Designing a nanobody against the glycine cleavage system H protein

A protein surface that mixes exposed backbone, small polar side chains and nonpolar patches poses two chemical problems at once. A binder must replace the hydrogen bonds to water that it displaces, and it must cover the nonpolar groups without crowding them. The target here, a bacterial glycine cleavage system H protein, offers such a surface to a nanobody of 120 residues.

Target sequence: MSENQYYYTTSHECFSLEGQTATVSITEYAVDQLGEITFVQLPEVGRELSKGESFGEIESVKTVSELYAPVSGKVVAINSELDAQPELVNDDSLKLGWMLKIELSQPDEVSQCMDQAAYQEYLDGLS

Starting nanobody: EVQLVESGGGLVQAGGSLRLSCAASGFTISNYDVTWYRQAPGKEREWVAAINPVGNTNYADSVKGRFTISRDNSKNTVYLQMNSLKPEDTAVYYCNVDVFPEVGKKESYWGQGTQVTVSS

Predicted complex (target, then binder):
Amino acid sequence: MSENQYYYTTSHECFSLEGQTATVSITEYAVDQLGEITFVQLPEVGRELSKGESFGEIESVKTVSELYAPVSGKVVAINSELDAQPELVNDDSLKLGWMLKIELSQPDEVSQCMDQAAYQEYLDGLS
Amino acid sequence: EVQLVESGGGLVQAGGSLRLSCAASGFTISNYDVTWYRQAPGKEREWVAAINPVGNTNYADSVKGRFTISRDNSKNTVYLQMNSLKPEDTAVYYCNVDVFPEVGKKESYWGQGTQVTVSS
Repeated sequence: MSENQYYYTTSHECFSLEGQTATVSITEYAVDQLGEITFVQLPEVGRELSKGESFGEIESVKTVSELYAPVSGKVVAINSELDAQPELVNDDSLKLGWMLKIELSQPDEVSQCMDQAAYQEYLDGLS
Repeated sequence: EVQLVESGGGLVQAGGSLRLSCAASGFTISNYDVTWYRQAPGKEREWVAAINPVGNTNYADSVKGRFTISRDNSKNTVYLQMNSLKPEDTAVYYCNVDVFPEVGKKESYWGQGTQVTVSS
């Protein structure tokens, strides 16, 4: 029995882990703030990312925003469906709207991330 | 205006201790990740330690067990307690905060740094 444990960053990206591979999305909070998603620009497979580095951009009817790597590692997959269907991010940001998979190079960085309860507490403090 | 001011650096003998402070004004430091970096002459800036809004901490392998990052919310300040100092810890130490005024819009703030010199 496994439930996906999600880890969250202060920049509103989140990920689940399977082994040493993180599947990265943006949080529902981020989607609510951005509104209708019209375009998602993702990096090439094989790109090396450092935690906090911009990996791409997301465009909504309101704005264009950067997407930041929640953990360091190598991009091993991207969700190519977002090219034609960026609204999948609105429909189901955590699953259908997944963005990229990172093979971790710095596993200890996971401990710096928040779990869901901590992330909610963080959001409450932003009010 | 957002401002970070590091202090607490100085000259210390190997094996000694120092406590660095990163005092923030213009924002509530506990709402953000706070990271200590260091830079020795001729080297790239090196990540050292970080503390997130809920108090989770992480450390570079080179400082684990010797350095402790902590936060005092009443003073809007983050600390780096450095014990068992070695000459290779000699560097300018910087604190950094990334704030997100809007989702996906990062603004990075850095202090001016505080020099730590560890003599052998």

Residues are numbered sequentially along each chain, not by an antibody scheme. All structures and outcomes come from structure prediction, and no binding has been measured.

The starting nanobody lays its CDR3 loop along the target strand that runs from Thr63 to Tyr68, while CDR2 lies near target Gln112, Met114 and Tyr122. Each trial mutates the best nanobody so far, called the incumbent, and is judged against it.

Trial 1 makes Lys105Val/Lys106Tyr in CDR3. Lys105 hydrogen-bonds to target Thr63 and the Val64 backbone, while Lys106 lies against target Tyr68 and bonds to it through its own backbone. Predicted affinity decreases sharply, and no reliable pose emerges. Valine cannot make side-chain hydrogen bonds, which may matter, although the tyrosine could also be responsible.

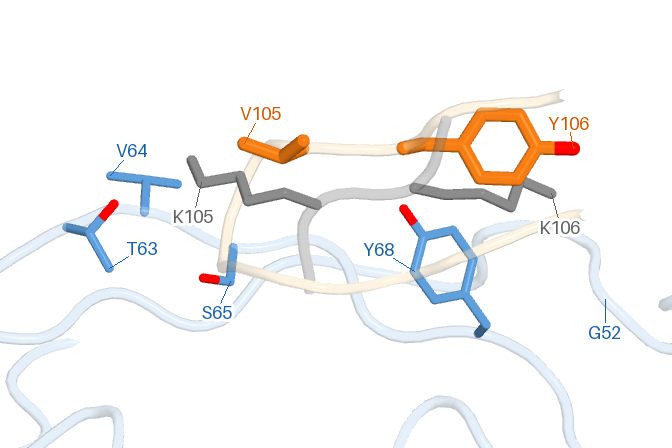
Lys105Val/Lys106Tyr overlaid on the incumbent's pose near target Thr63, Val64 and Tyr68, with old side chains gray, new ones orange and target residues blue. These views use one predicted model apiece and draw its polar contacts as dashes; the text follows the consensus of the predictions, so the two can differ.

Trial 2 combines Ala50Val/Gly104Gln. Ala50 in CDR2 has no consistent target contact, whereas the backbone of Gly104 in CDR3 hydrogen-bonds to the target's Glu66 backbone and to Tyr68. The variant is predicted to bind far worse and cannot be placed with confidence. A side chain at 104 may disrupt this close approach, but its effect is not separated from that of Val50.

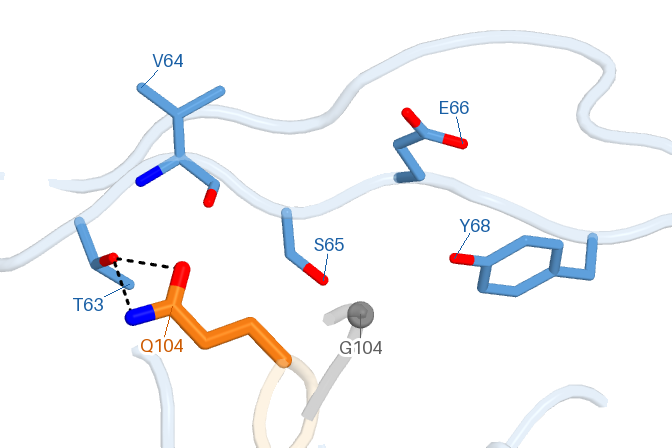
Gly104Gln beside target Ser65, Glu66 and Tyr68.

Trial 3 tests Asn56Ile in CDR2, where the asparagine only grazes target Ser111 and Cys113. Predicted affinity increases, and the variant becomes the incumbent. Ile56 rests against target Met114, and binder Val54 gains contact with target Glu121, although binder Asn52 loses its hydrogen bond to the target's Gln112 backbone. A nonpolar side chain probably covers the methionine better than an amide does.

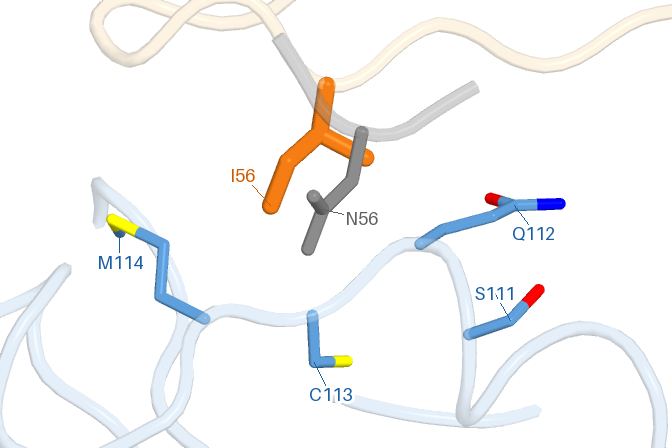
Asn56Ile with target Ser111, Gln112, Cys113 and Met114.

Trial 4 introduces Asn58Tyr/Phe100Tyr/Lys105His/Lys106Arg. Asn58 in CDR2 contacts target Gln112, and Phe100 in CDR3 contacts target Ser11 and Tyr68. Lys105 engages target Thr63 and Val64, and Lys106 target Tyr68. This variant is predicted to bind more tightly, so all four mutations are carried forward. The tyrosines keep their predecessors' partners, His105 preserves the hydrogen bonds, and Arg106 adds one to the target's Gly52 backbone. That bond is a plausible contributor, but this trial cannot apportion credit.

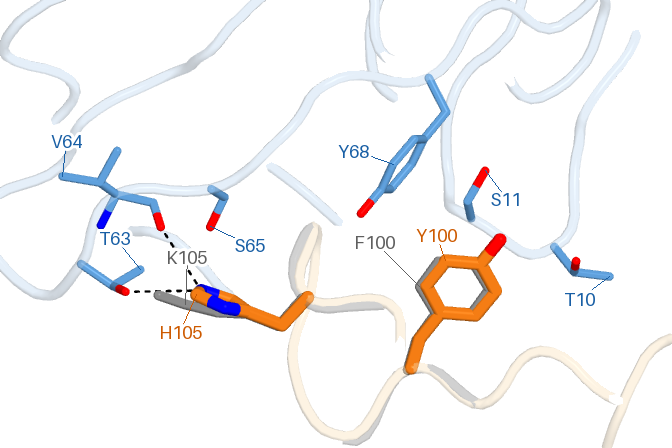
Lys105His and Phe100Tyr near target Ser11, Thr63, Val64 and Tyr68.

In trial 5, Gly104Phe alone replaces the glycine bonded to target Glu66 and Tyr68. The result is a large decrease in predicted affinity. The ring reaches many target residues, including His12, Ile26, Leu34 and Leu67, but the backbone bond to Glu66 disappears. Binder Tyr100, Val103 and His105 also lose contacts with target Tyr68, Leu34 and Thr63, respectively. Fitting a side chain here seems to cost the loop more than the added packing repays.

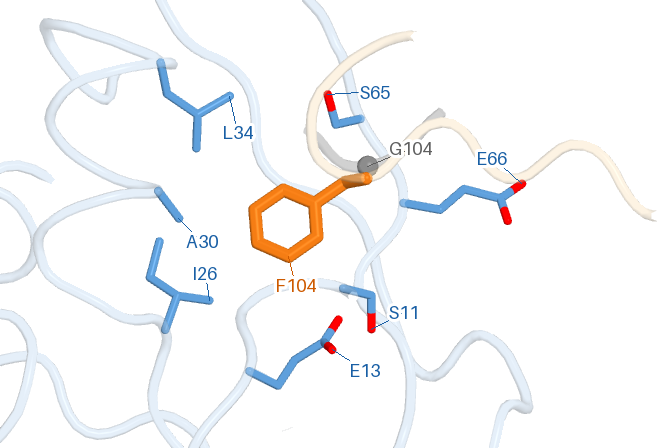
Gly104Phe among target Ser11, Ile26, Ala30, Leu34 and Glu66.

Trial 6, Arg106Ile, exchanges the residue that bonds to the target's Gly52 backbone and both packs against and bonds to Tyr68. The nanobody is predicted to bind much more weakly, with no dependable pose. Short, branched isoleucine has no side-chain hydrogen-bond donor and probably suits this position poorly.

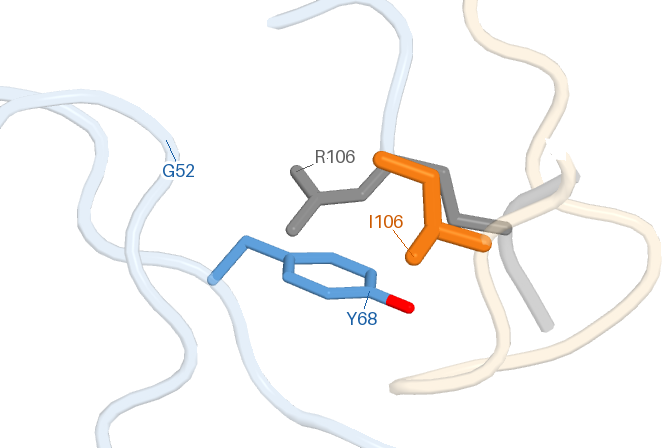
Arg106Ile overlaid on the incumbent's pose beside target Gly52 and Tyr68.

Trial 7 makes Pro53Lys/Ile56Thr/Gly104Ser/His105Tyr. In CDR2, Pro53 contacts target Thr10 and Tyr122, and Ile56 contacts Met114. In CDR3, Gly104 and His105 hydrogen-bond along the target strand. Predicted affinity decreases steeply, and the model finds no convincing placement. With both loops altered, no single mutation can be blamed.

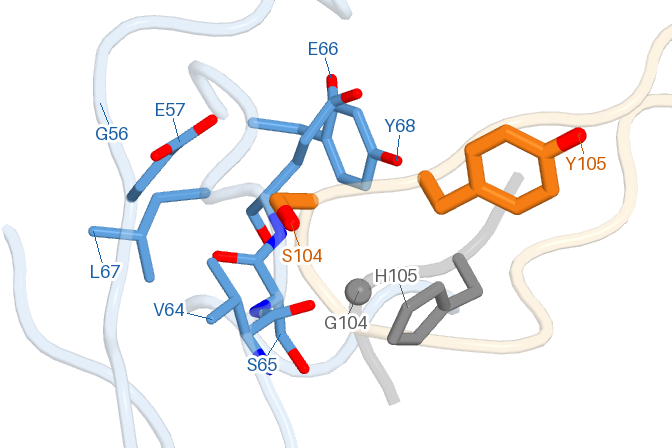
Gly104Ser and His105Tyr overlaid on the incumbent's pose near target Val64, Ser65, Glu66 and Tyr68.

Trial 8 applies Arg106Lys, restoring the starting residue where arginine engages target Gly52 and Tyr68. The variant is predicted to bind worse. Lysine still lies against Tyr68, but the hydrogen bonds to both target residues are absent. Since the charge is unchanged, arginine's advantage probably comes from the reach and multiple donors of its guanidinium group.

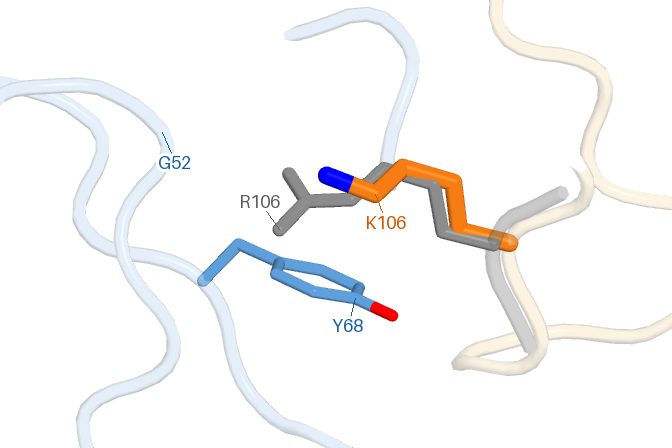
Arg106Lys with target Gly52 and Tyr68.

Trial 9 pairs Asn52Thr/Gly104Asp. Asn52 in CDR2 only brushes target Gln112 and Met114, while Gly104 bonds to target Glu66 and Tyr68. Predicted affinity decreases greatly, and the pose is uncertain. Aspartate would add bulk and a negative charge near Glu66, making it the likelier cause, though Thr52 is not tested alone.

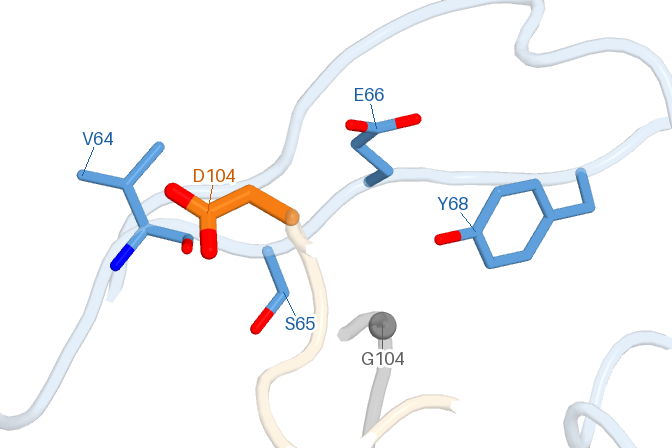
Gly104Asp overlaid on the incumbent's pose beside target Ser65, Glu66 and Tyr68.

Trial 10 alters CDR3 with Tyr100Phe/Gly104Phe/His105Ser/Arg106Lys. The old residues together contact target Ser11, Gly52, Thr63, Val64, Glu66 and Tyr68. The variant is predicted to bind far more weakly and has no trustworthy pose. Phe104 and Lys106 are each unfavorable alone, so the result says little about the other two mutations.

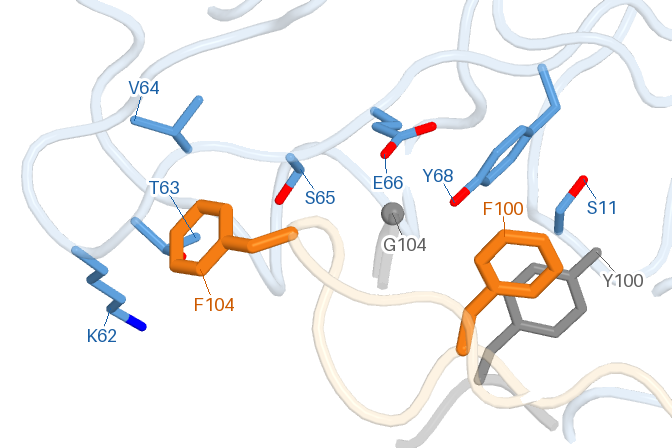
Gly104Phe and Tyr100Phe overlaid on the incumbent's pose near target Ser11, Glu66 and Tyr68.

Trial 11 places Asn52Asp/Tyr58Glu in CDR2, where Asn52 skims target Gln112 and Met114 and Tyr58 rests on Gln112. Predicted affinity again decreases sharply, with no well-defined complex. Two new carboxylates may be repelled by this acidic target or be costly to strip of water, and the loss of the aromatic ring may also count.

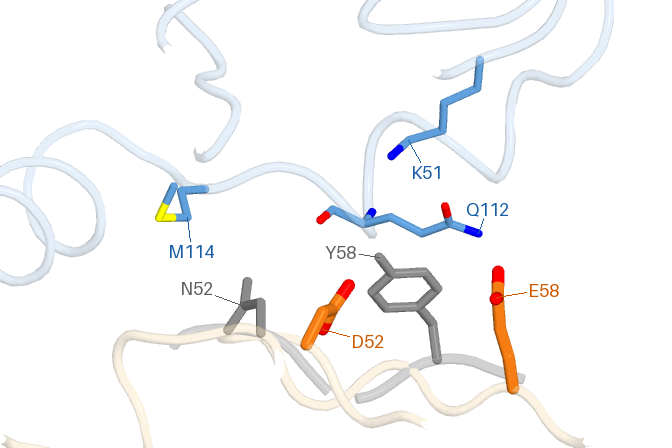
Asn52Asp/Tyr58Glu near target Lys51, Gln112 and Met114.

Trial 12 makes Gly104Ala/Arg106Lys, changing the residues that bond to target Glu66, Tyr68 and Gly52. This nanobody is predicted to bind much worse and is not reliably positioned. Because Lys106 alone keeps a pose and costs less, even a methyl group at 104 appears to be poorly tolerated.

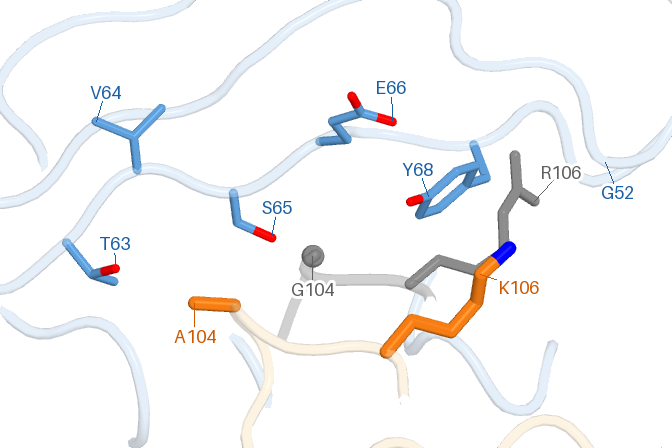
Gly104Ala/Arg106Lys with target Gly52, Glu66 and Tyr68.

Trial 13 introduces Asn31Tyr/Pro53Thr/His105Lys/Arg106Lys. Asn31 in CDR1 lightly touches target Tyr122 and Gly125, and Pro53 contacts target Thr10 and Tyr122. His105 and Arg106 engage the target strand and Gly52. Predicted affinity decreases by a wide margin, and the nanobody adopts a different pose. Tyr31 now lies against target Gln112, Cys113, Met114 and Ala118, but Thr53 and Lys105 make only glancing contacts and Lys106 makes no consistent one. The new packing apparently cannot replace the lost CDR3 bonds.

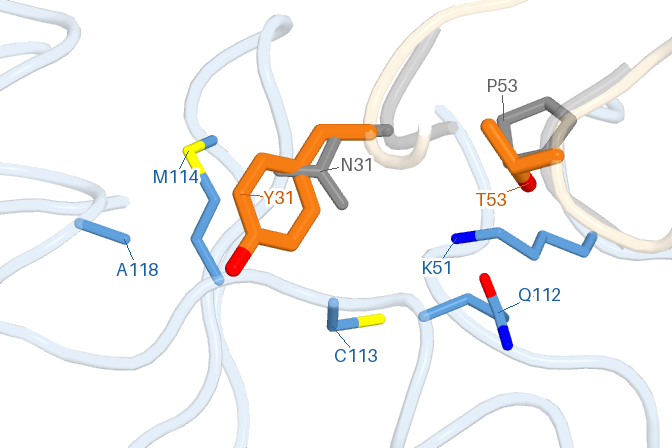
Asn31Tyr and Pro53Thr near target Lys51, Gln112, Met114 and Ala118, with the incumbent overlaid on the variant's pose.

Trial 14 makes Thr28Ser/Ser108Thr, in CDR1 and CDR3 respectively, at positions with no consistent target contact. The variant is predicted to bind better and becomes the incumbent. Neither new residue forms a lasting contact with the target, so their contacts do not explain the gain.

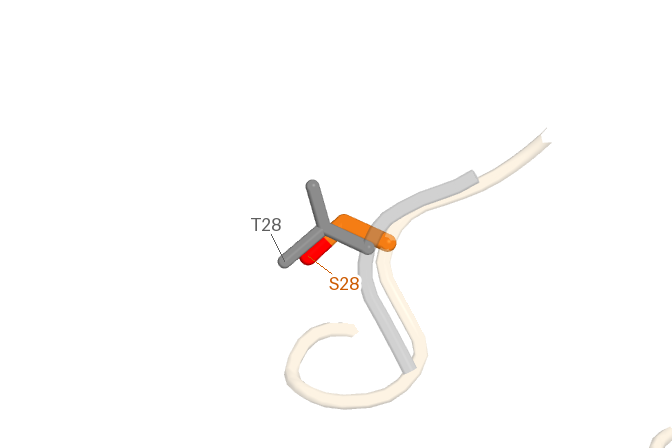
Thr28Ser, with no target residue close enough to be drawn.

Trial 15 combines Tyr58Asn/Gly104Phe/His105Ser/Arg106Lys. Tyr58 contacts target Gln112, Gly104 bonds to Glu66 and Tyr68, and Arg106 to Gly52 and Tyr68. His105 now bonds to target Ser65 as well as Thr63 and Val64. The variant is predicted to bind far worse. Asn58 still meets Gln112 and Phe104 reaches target Ile26, Leu34 and Leu67, but positions 104 to 106 lose all their hydrogen bonds to the target. As in trial 5, nonpolar contact seems a poor exchange for them.

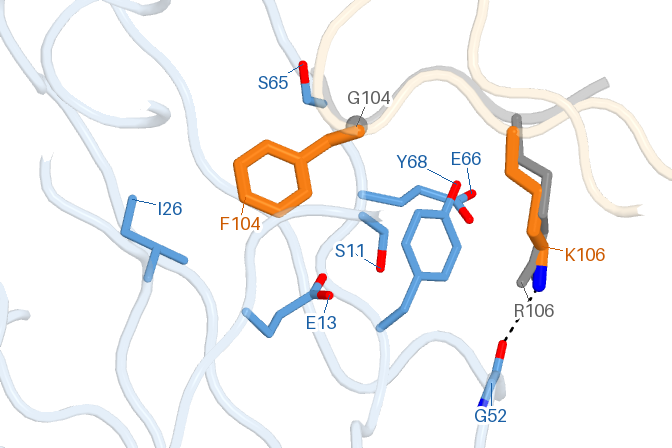
Gly104Phe and Arg106Lys among target Ile26, Gly52, Glu66 and Tyr68.

Trial 16 applies Ile56Asn to the residue resting on target Met114. Predicted affinity decreases. The asparagine finds no stable partner, which mirrors trial 3 and supports the value of nonpolar packing here.

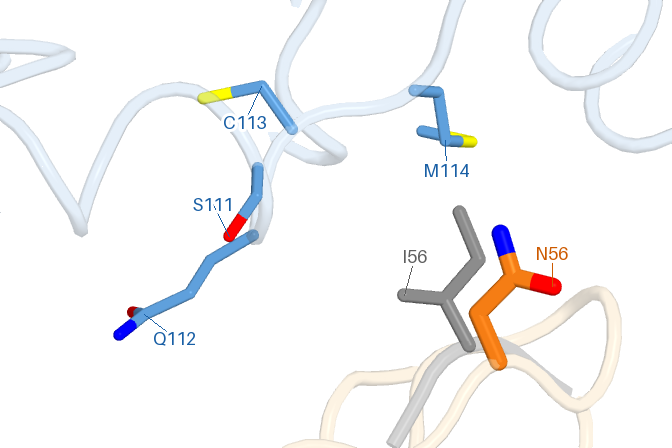
Ile56Asn with target Ser111, Gln112, Cys113 and Met114.

Trial 17 makes Ile56Asn/Tyr58Asn/His105Gln/Arg106Lys. Ile56 and Tyr58 contact target Met114 and Gln112, while His105 and Arg106 engage the target strand and Gly52. The nanobody is predicted to bind much more weakly. Asn56 bonds to the target's Ser111 backbone, Asn58 stays on Gln112, and Lys106 reaches Gly52 but lacks the backbone bond to Tyr68. Gln105 keeps only the bond to Val64. Binder Asp33 loses its bond to target Thr10, and binder Val54 leaves target Glu121 and Tyr122. These losses probably add up to more than the new polar contacts recover.

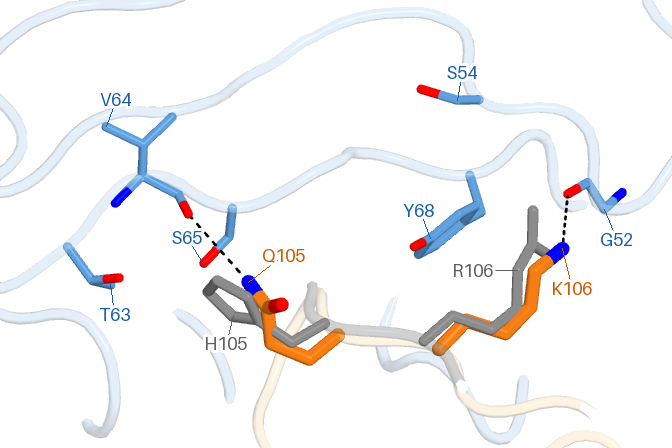
His105Gln and Arg106Lys near target Gly52, Thr63, Val64, Ser65 and Tyr68.

The best design is the variant from trial 14, which carries Thr28Ser/Asn56Ile/Asn58Tyr/Phe100Tyr/Lys105His/Lys106Arg/Ser108Thr. It is predicted to bind far more tightly than the starting nanobody, and its interface is modelled with confidence.

Final nanobody: EVQLVESGGGLVQAGGSLRLSCAASGFSISNYDVTWYRQAPGKEREWVAAINPVGITYYADSVKGRFTISRDNSKNTVYLQMNSLKPEDTAVYYCNVDVYPEVGHRETYWGQGTQVTVSS

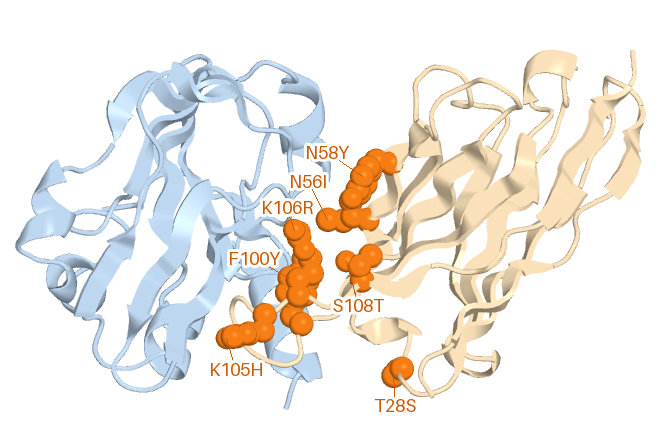
The final complex, with the target pale blue, the nanobody pale orange and the side chains that differ from the start shown as orange spheres.

Against this target, the predictions favor a CDR3 that hydrogen-bonds closely along the strand from Thr63 to Tyr68. Binder position 104 is best left as glycine, since every variant with a side chain there is predicted to bind far worse, although only phenylalanine is tested alone. Arginine is preferred to lysine or isoleucine at 106, where it links target Gly52 and Tyr68. Position 105 appears to suit a hydrogen-bonding side chain such as histidine that reaches target Thr63, Val64 and Ser65. Nearby, aromatic Tyr100 covers target Ser11 and Tyr68, and Val103 meets target Ala30, Gln33 and Leu34.

In CDR2, the predictions favor nonpolar packing, most clearly isoleucine at 56 against target Met114. Binder Pro53, Val54 and Tyr58 extend the contact over target Thr10, Gln112, Ala118 and Tyr122, and Asp33 in CDR1 bonds to Thr10, though none of these is tested singly. The modelled results argue against acidic residues placed together at 52 and 58, and against trading the CDR3 hydrogen bonds for extra nonpolar bulk.